Target: iron-sulfur cluster carrier protein (termite gut metagenome; possibly one domain of it): MKQPLFMAFSTQKGGVGKTTFSTLAASYLHYLKNYNVAVIDCDYPQWSIHSMRKREAEQLQTNTYYQNKAVALFESLGKGTYPVICTNPDNDIIARAKEFLSQESTAYDILLFDLPGTINNRGVIEAFLAMDYVFVPISTSRLAMESTLPFIISVNEMKTIYPQISLKNVFLFWNMVDY

Starting design: MSEFDELKEKINGINPNGKVIGIVGLSEDDDDKPLNFPALSLLDAEKSDDDDDDDLTKALKLFIKFMEKVEKLVLN

The two are predicted to dock like this:
């Protein structure tokens, strides 16, 4: 039985929408490509993805335009929304994710983690290194590029020091927004 | 070569597998203007006629293209 891929989007400074990339990626994979996706919202205390899910539910209750479109989508797929699980990075994030998986009858393809933007404690570092893939947007601003460089160097150093980590690749992509 | 171009080359070179995998164009104002239902926005963008696309639709089409590459790389 195949374990799901652990994936995350990561940024060094909030000017580049980590939560936006995460929700769009989860939506694409779950609804457009019909993978089984769950989101682990680790961005305590904001839990921005959990908050977005609550706003979606409100829209489905109060706005017939969204309600009608969502019903059509769910009927065509034969499934509903991807689950969103809140966790606190002071706890063992990976253990909580594995506990969730053990309680589920669904065979998930992807767990998408919304990790905190600040890597400032051991729990967040350990979760980052337990991802299979991490995706890092790079904007064209000099400040963003200068902060990304040391981050990638540090990740490569950690892989040398800890060769047993799960992290397979860190992928970079350009976010080319005119300002 | 500008200093900015040097930084781009350094970023590409530091990724030891050369894995700069795409281009997107999403706004950094995501927390102030969240999509109400991202799945519907993606579906609408996927079906939209290119000639009438607004900026958001163009950005979502680029994101879809990026995610197609992600899918091939990690999910096959």
């Amino acid at each position: 039985m195949k374990q799901p891929l652990f994936m995350a989007f990561s940024t060094q400074k909030g000017g580049v929408g980590k939560t936006t990339f995460s929700t769009l990626a989860a939506s694409y994979l779950h609804y457009l490509k019909n993978y089984n996706v769950a989101v682990i919202d680790c961005d305590y205390p904001q839990w921005s993805i959990h908050s977005m899910r609550k706003r979606e539910a409100e829209q489905l209750q109060t706005n017939t335009y969204y309600q009608n479109k969502a019903v059509a989508l769910f009927e065509s797929l034969g499934k509903g929304t991807y689950p969103v699980i809140c966790t606190n990075p002071d706890n063992d994030i990976i253990a909580r994710a594995k506990e969730f998986l053990s309680q589920e009858s669904t065979a998930y393809d992807i767990l998408l983690f919304d990790l905190p933007g600040t890597i400032n404690n051991r729990g967040v570092i350990e979760a980052f290194l337990a991802m299979d893939y991490v995706f890092v947007p790079i904007s064209t601003s000099r400040l963003a590029m200068e902060s990304t460089l040391p981050f990638i160097i540090s990740v490569n150093e950690m892989k040398t020091i800890y060769p047993q980590i799960s992290l397979k690749n860190v992928f970079l992509f350009w976010n080319m927004v005119d300002y | 070569m500008s200093e900015f171009d040097e930084l781009k080359e350094k970023i590409n070179g530091i990724n030891p597998n050369g894995k700069v995998i795409g281009i997107v164009g999403l706004s950094e104002d995501d927390d102030d203007k969240p999509l109400n239902f991202p799945a519907l926005s993606l579906l609408d963008a996927e079906k939209s006629d290119d000639d009438d696309d607004d900026d958001l639709t163009k950005a979502l089409k680029l994101f879809i293209k990026f995610m197609e590459k992600v899918e091939k790389l990690v999910l096959n």

The structures, and every effect on binding given here, came from a structure prediction model; they are at best reasonable guesses, and nothing was measured.

## Variant 1: E3K + L42K

In terms of binding the target, E3K + L42K presumably made the binder inferior to the working design, which at this point was the starting design. Glu3, on the binder's first helix, had formed a salt bridge with the target's Arg142; Lys3 only grazed Arg142 and Glu146. Leu42, on the third helix, had sat against the target's Leu24, Ser27, Tyr28 and Leu32, and Lys42 held no steady contact there. Nearby, binder residues Ala39 and Leu40 lost their contacts with the target's Tyr31 and Tyr66. The likely reason is chemical mismatch at both sites, a positive charge facing an arginine and another replacing a greasy side chain, though the pair cannot be separated. The starting design was kept.

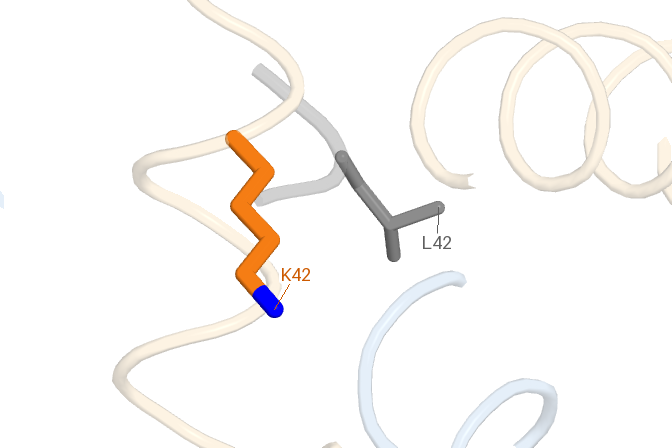
Close-up of L42K, with the old binder laid onto the new pose, the old side chain gray, the new one orange and the target blue; no target residue is close enough to be drawn. Dashes in these pictures mark polar contacts in a single prediction; the text follows the consensus of the predictions, so the two can differ.

## Variant 2: E28D + P34L

The binder bearing E28D + P34L was predicted to perform like the working design. On the second helix, Glu28 had made only slight contact with the target's Val16, whereas the side chain of Asp28 hydrogen-bonded to that residue's backbone. In the following loop, Pro34 had lightly touched the target's Arg55, and Leu34 rested on Leu24 instead. Both positions gained something in the model without a predicted benefit, perhaps because they lie where little binding was at stake. Neither substitution was carried forward.

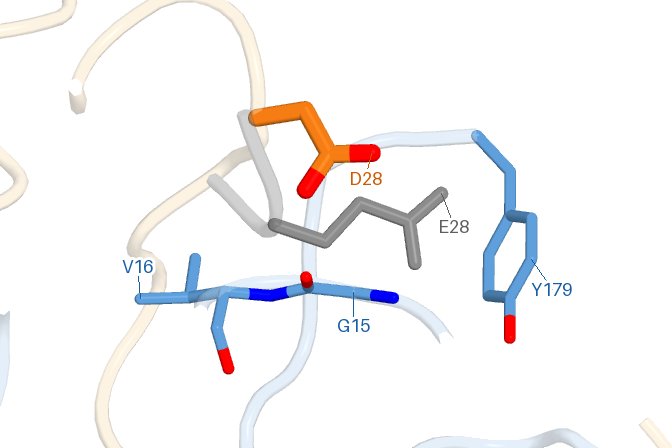
Close-up of E28D, with the target's Gly15, Val16 and Tyr179 drawn.

## Variant 3: E71F + L75M

Affinity after E71F + L75M was predicted to stand below that of the working design. Glu71, on the binder's last helix, had formed a salt bridge with the target's Lys33 and a hydrogen bond with Tyr35. Phe71 kept only packing against Tyr35. One turn further on, Met75 held the same three target neighbors as Leu75 had: Leu5, Tyr35 and Ile110. The lost charge pairing at position 71 probably mattered, since phenylalanine cannot answer a lysine's charge in that way, but the two substitutions were modelled only together. The working design stayed as it was.

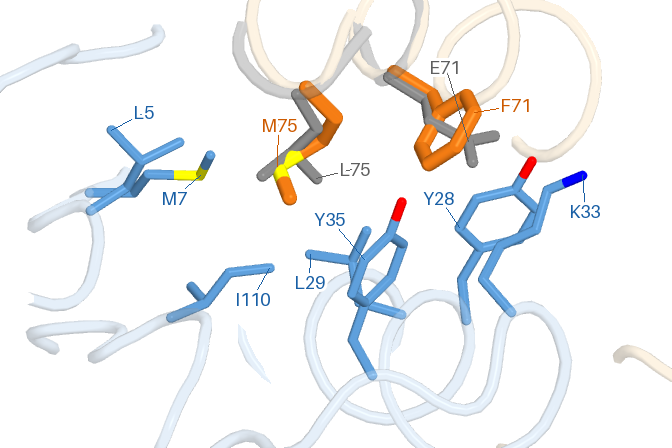
Close-up of L75M and E71F, with the target's Leu5, Met7, Tyr28, Leu29, Lys33, Tyr35 and Ile110 drawn.

## Variant 4: L42K + L73V

In terms of binding the target, L42K + L73V presumably made the binder inferior to the working design. Lys42 again had no steady contact where Leu42 had covered the target's Leu24, Ser27, Tyr28 and Leu32. On the last helix, Val73 still packed against the target's Phe171, as Leu73 had. Binder residues Asn36, Ala39 and Leu40 also lost packing against target tyrosines. A charged side chain in a largely nonpolar patch is the likelier culprit, though L73V was never modelled alone. Neither substitution was kept.

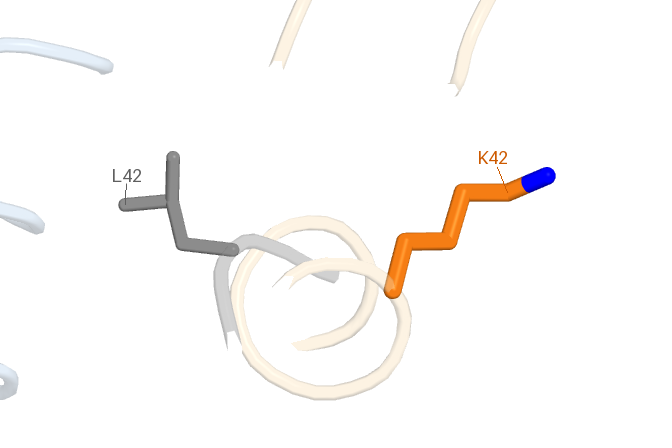
Close-up of L42K, with the old binder laid onto the new pose; no target residue is close enough to be drawn.

## Variant 5: L35E + E71D

The binder bearing L35E + E71D was predicted to perform like the working design. Leu35, in the loop before the third helix, had only skimmed the target's Leu24, and Glu35 did no more against Gln59. At position 71, the shorter Asp71 preserved the salt bridge with the target's Lys33 and the hydrogen bond with Tyr35, giving up only some packing against Lys33. Keeping the negative charge may be why this variant held level. The working design was left unchanged.

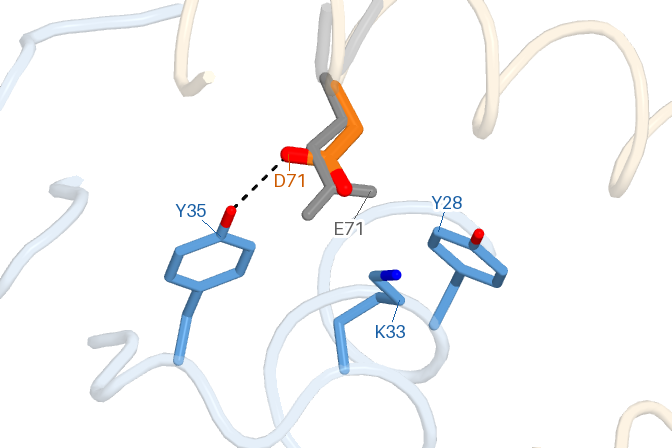
Close-up of E71D, with the target's Tyr28, Lys33 and Tyr35 drawn.

## Variant 6: N17Y + L26F

Affinity after N17Y + L26F was predicted to stand above that of the working design. Asn17, in the loop after the first helix, had merely brushed the target's Asn169. Tyr17 lay against Val155, Lys159, Lys168, Asn169 and Val170. Phe26, in a later loop, kept the contacts of Leu26: packing on the target's Phe21 and Leu24, and a hydrogen bond from its own backbone to Asn175. Binder residue Asp31 also gained hydrogen bonds to Thr20 and to the backbone of Gly17, while Asp44 lost its salt bridge with Lys69. The larger surface of Tyr17 is a plausible source of the gain, but L26F could have contributed. Both substitutions were carried forward into the working design.

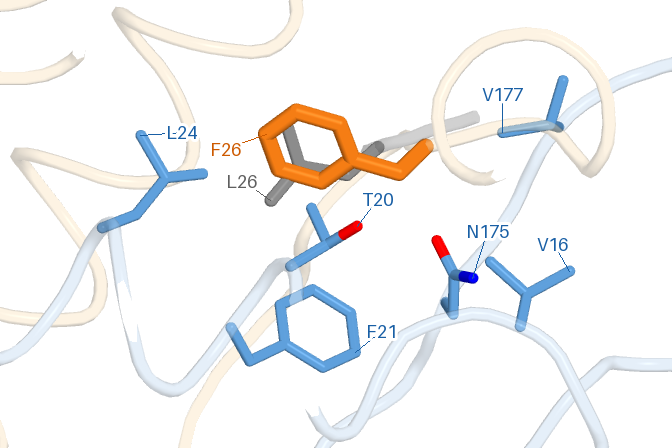
Close-up of L26F, with the target's Val16, Thr20, Phe21, Leu24, Asn175 and Val177 drawn.

## Variant 7: M67T + V74F

In terms of binding the target, M67T + V74F presumably made the binder inferior to the working design. Both positions lie on the last helix. Met67 had packed on the target's Ala25, Tyr28 and Leu29; Thr67 lost Ala25. Phe74 kept Val74's contacts with Leu5 and Tyr133 and added Met7. Around them, binder residue Leu75 lost Leu5 and Ile110, and Glu71 lost its packing on Lys33. Perhaps the bulkier phenylalanine disturbed its neighbors, or the smaller, more polar threonine filled its site less well; the paired result does not say which. Neither was kept.

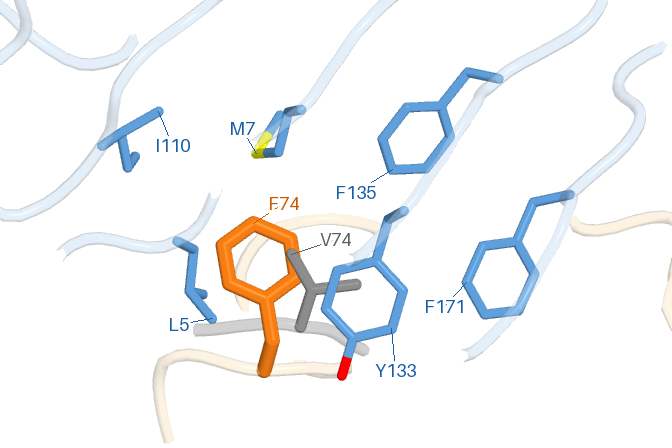
Close-up of V74F, with the target's Leu5, Met7, Ile110, Tyr133, Phe135 and Phe171 drawn.

## Variant 8: I23K + D31F

The binder bearing I23K + D31F was predicted to outperform the working design. Position 23 lies in the binder loop that pairs with a target strand. Ile23 had packed on the target's Trp174 and Met176, and Lys23 kept only Trp174. On the second helix, Asp31 had hydrogen-bonded to Thr20 and to the backbone of Gly17. Phe31 gave up both bonds and packed on Val16, Gly17, Thr20 and Phe21. The broader nonpolar contact of Phe31, including a neighboring aromatic ring, may have outweighed the lost hydrogen bonds, although I23K was not tested apart from it. Both substitutions joined Tyr17 and Phe26 in the working design.

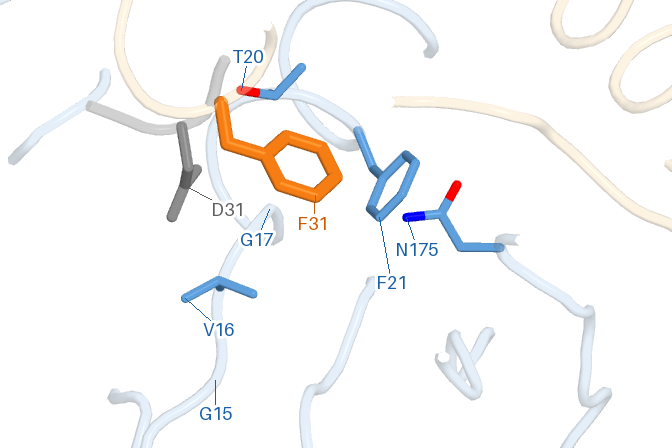
Close-up of D31F, with the target's Gly15, Val16, Gly17, Thr20, Phe21 and Asn175 drawn.

## Variant 9: S27T + L75F

Affinity after S27T + L75F was predicted to stand level with that of the working design. Thr27, in the loop before the second helix, packed on the target's Val177 just as Ser27 had. Phe75, near the end of the last helix, met the same Leu5, Tyr35 and Ile110 as Leu75. With both sets of contacts unchanged, a level result is unsurprising. The working design kept Ser27 and Leu75.

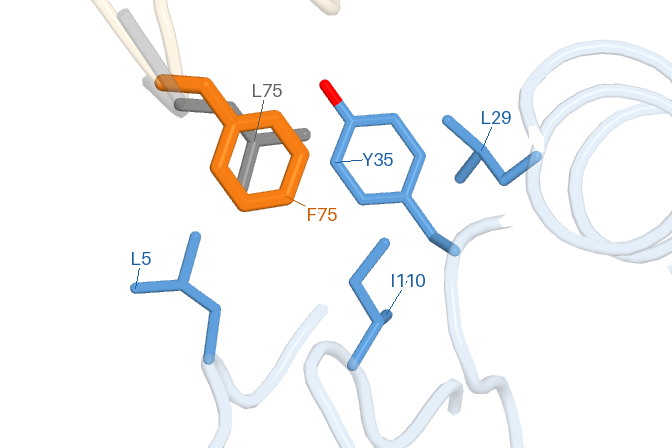
Close-up of L75F, with the target's Leu5, Leu29, Tyr35 and Ile110 drawn.

## Variant 10: E3Y + G22L

In terms of binding the target, E3Y + G22L presumably made the binder inferior to the working design. Tyr3 still packed on the target's Arg142 but lacked the salt bridge Glu3 had made. Leu22, in the strand-pairing loop, kept the backbone hydrogen bond with Trp174 that Gly22 had formed. Its neighbors fared less well: Lys19 lost its backbone bond with the target's Leu172, Val20 its packing on Leu172, and Ile21 its packing on Phe135. The lost charge pairing and the added bulk at position 22 are both possible causes. Neither substitution was kept.

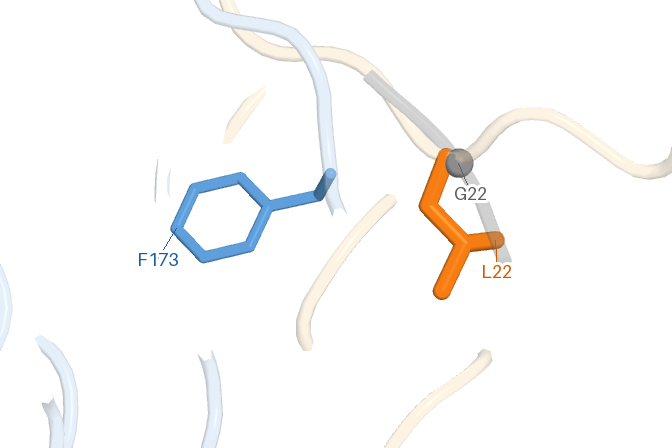
Close-up of G22L, with the target's Phe173 drawn.

## Variant 11: L7Y + V24T

The binder bearing L7Y + V24T was predicted to perform like the working design. On the first helix, Leu7 had packed on the target's Met145 and Glu146; Tyr7 packed on Met145 and Trp174, and its side chain hydrogen-bonded to the backbone of Met145. In the pairing loop, Thr24 kept Val24's packing on Phe21 and Phe173 and its backbone bonds with Trp174 and Met176, but exchanged packing on Asn175 for a hydrogen bond to it. These look like even trades. Neither was carried forward.

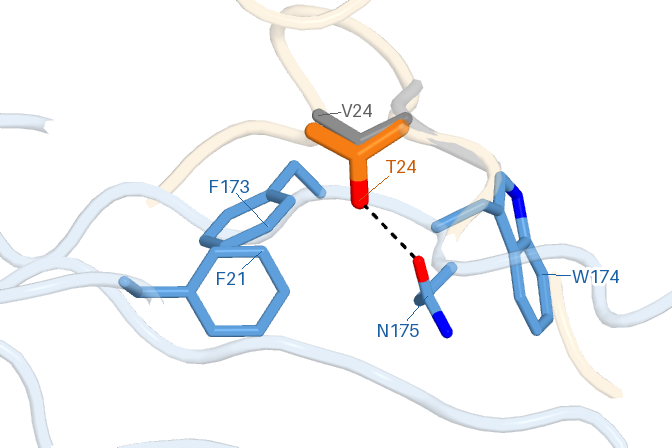
Close-up of V24T, with the target's Phe21, Phe173, Trp174 and Asn175 drawn.

## Variant 12: V24T + S27T

Affinity after V24T + S27T was predicted to stand level with that of the working design. Thr24 made the same exchange at the target's Asn175 as before, and Thr27 again packed on Val177 as Ser27 did. The added hydrogen bond probably did little more than replace the packing it cost. The working design stayed put.

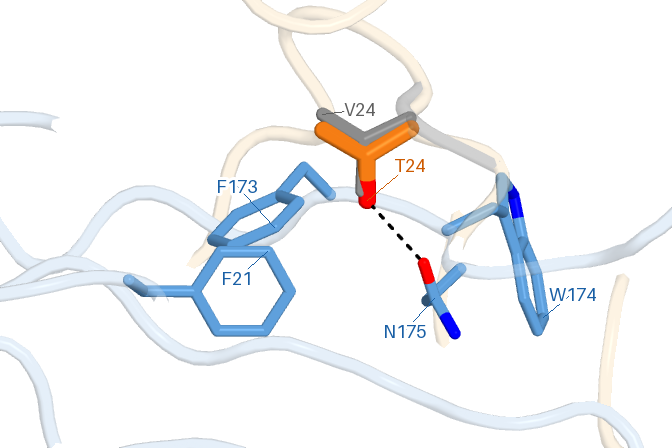
Close-up of V24T, with the target's Phe21, Phe173, Trp174 and Asn175 drawn.

## Variant 13: I21Y + E71R

In terms of binding the target, I21Y + E71R presumably made the binder inferior to the working design. Ile21, in the pairing loop, had packed on the target's Phe135 and Phe171. Tyr21 lost Phe135 but gained a hydrogen bond to Asn169, and kept its backbone bond with Leu172. Arg71 still hydrogen-bonded to the target's Tyr35, yet put a positive charge close to Lys33 where Glu71 had made a salt bridge. That repulsion is a likely contributor, with the share due to I21Y unknown. Both substitutions were dropped.

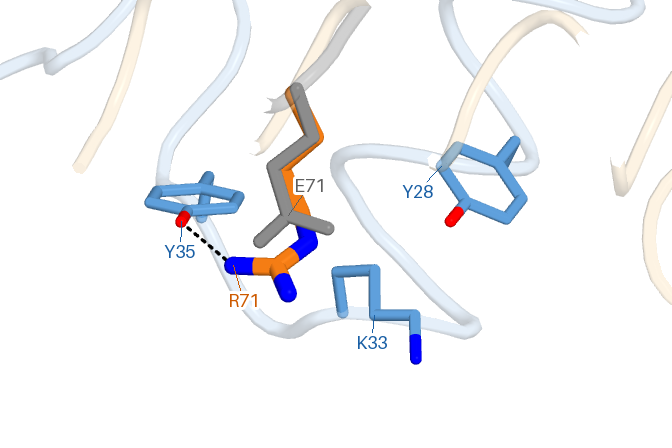
Close-up of E71R, with the target's Tyr28, Lys33 and Tyr35 drawn.

## Variant 14: A39S + K47E

The binder bearing A39S + K47E was predicted to underperform the working design. Both positions are on the third helix. Ser39 packed on the target's Tyr31 as Ala39 had, and Glu47 formed a salt bridge with Lys69 where Lys47 had no steady contact. Nothing in these contacts accounts for the decline. Neither was kept.

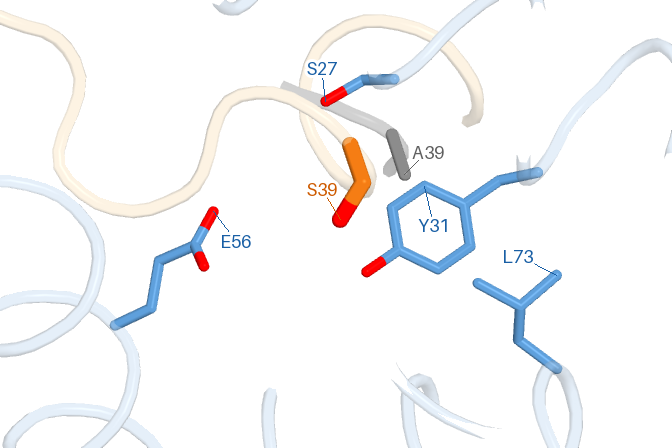
Close-up of A39S, with the target's Ser27, Tyr31, Glu56 and Leu73 drawn.

## Variant 15: G22D + E71D

Affinity after G22D + E71D was predicted to stand below that of the working design. Asp22 retained Gly22's backbone hydrogen bond with the target's Trp174. Asp71 again kept the salt bridge with Lys33 and the hydrogen bond with Tyr35, while Val74 lost its packing on Leu5. Since E71D had held level in an earlier pairing, G22D is the likelier cause, though the contacts show no clear fault at position 22. The working design was unchanged.

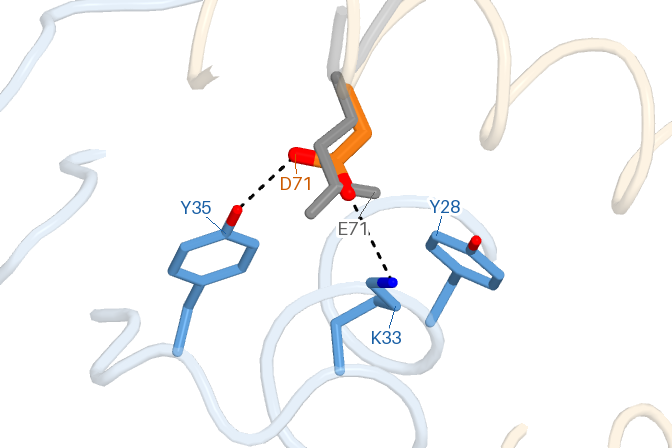
Close-up of E71D, with the target's Tyr28, Lys33 and Tyr35 drawn.

## The resulting design

The best predicted binder was the starting design with N17Y, L26F, I23K and D31F, expected to bind better than the start.

Final design: MSEFDELKEKINGINPYGKVIGKVGFSEDDFDKPLNFPALSLLDAEKSDDDDDDDLTKALKLFIKFMEKVEKLVLN

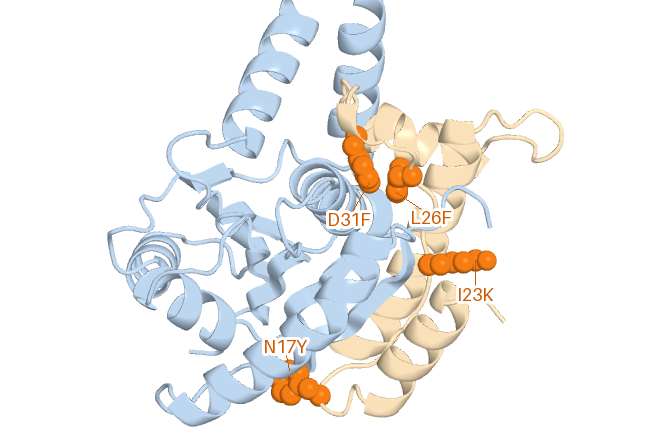
The whole final complex, with the target pale blue, the binder pale orange and the side chains that differ from the start shown as orange spheres.

## What this target wants from a binder

The predictions favor a binder that covers the target's nonpolar helix surface with nonpolar side chains. Leu42 is the clearest case: both variants with lysine there fell behind. Phe26 and Phe31 extend that cover around the target's Phe21, and Tyr17 adds contact near Lys159, but each arrived with a partner, so their separate worth is unproven, as is that of Lys23.

At position 71 the predictions favor an acid facing the target's Lys33. Aspartate preserved the pairing, while the variants with phenylalanine or arginine ranked lower. Glu3, opposite Arg142, looks similar, though both variants that replaced it carried another doubtful change.

Binder residues 19 to 24 pair backbone to backbone with the target strand around Leu172 and Trp174. Gly22 is best left alone there, since both variants that changed it ranked lower, and a nonpolar Ile21 seems the safer choice. Position 24 accepts valine or threonine.

Some positions looked forgiving: 7 took tyrosine, 27 threonine and 75 phenylalanine without predicted loss. The things to avoid are positive charge beside Lys33 or Arg142 and charge within the patch under Leu42. An extra contact alone is a poor guide, as the new salt bridge from Glu47 came with a predicted decline.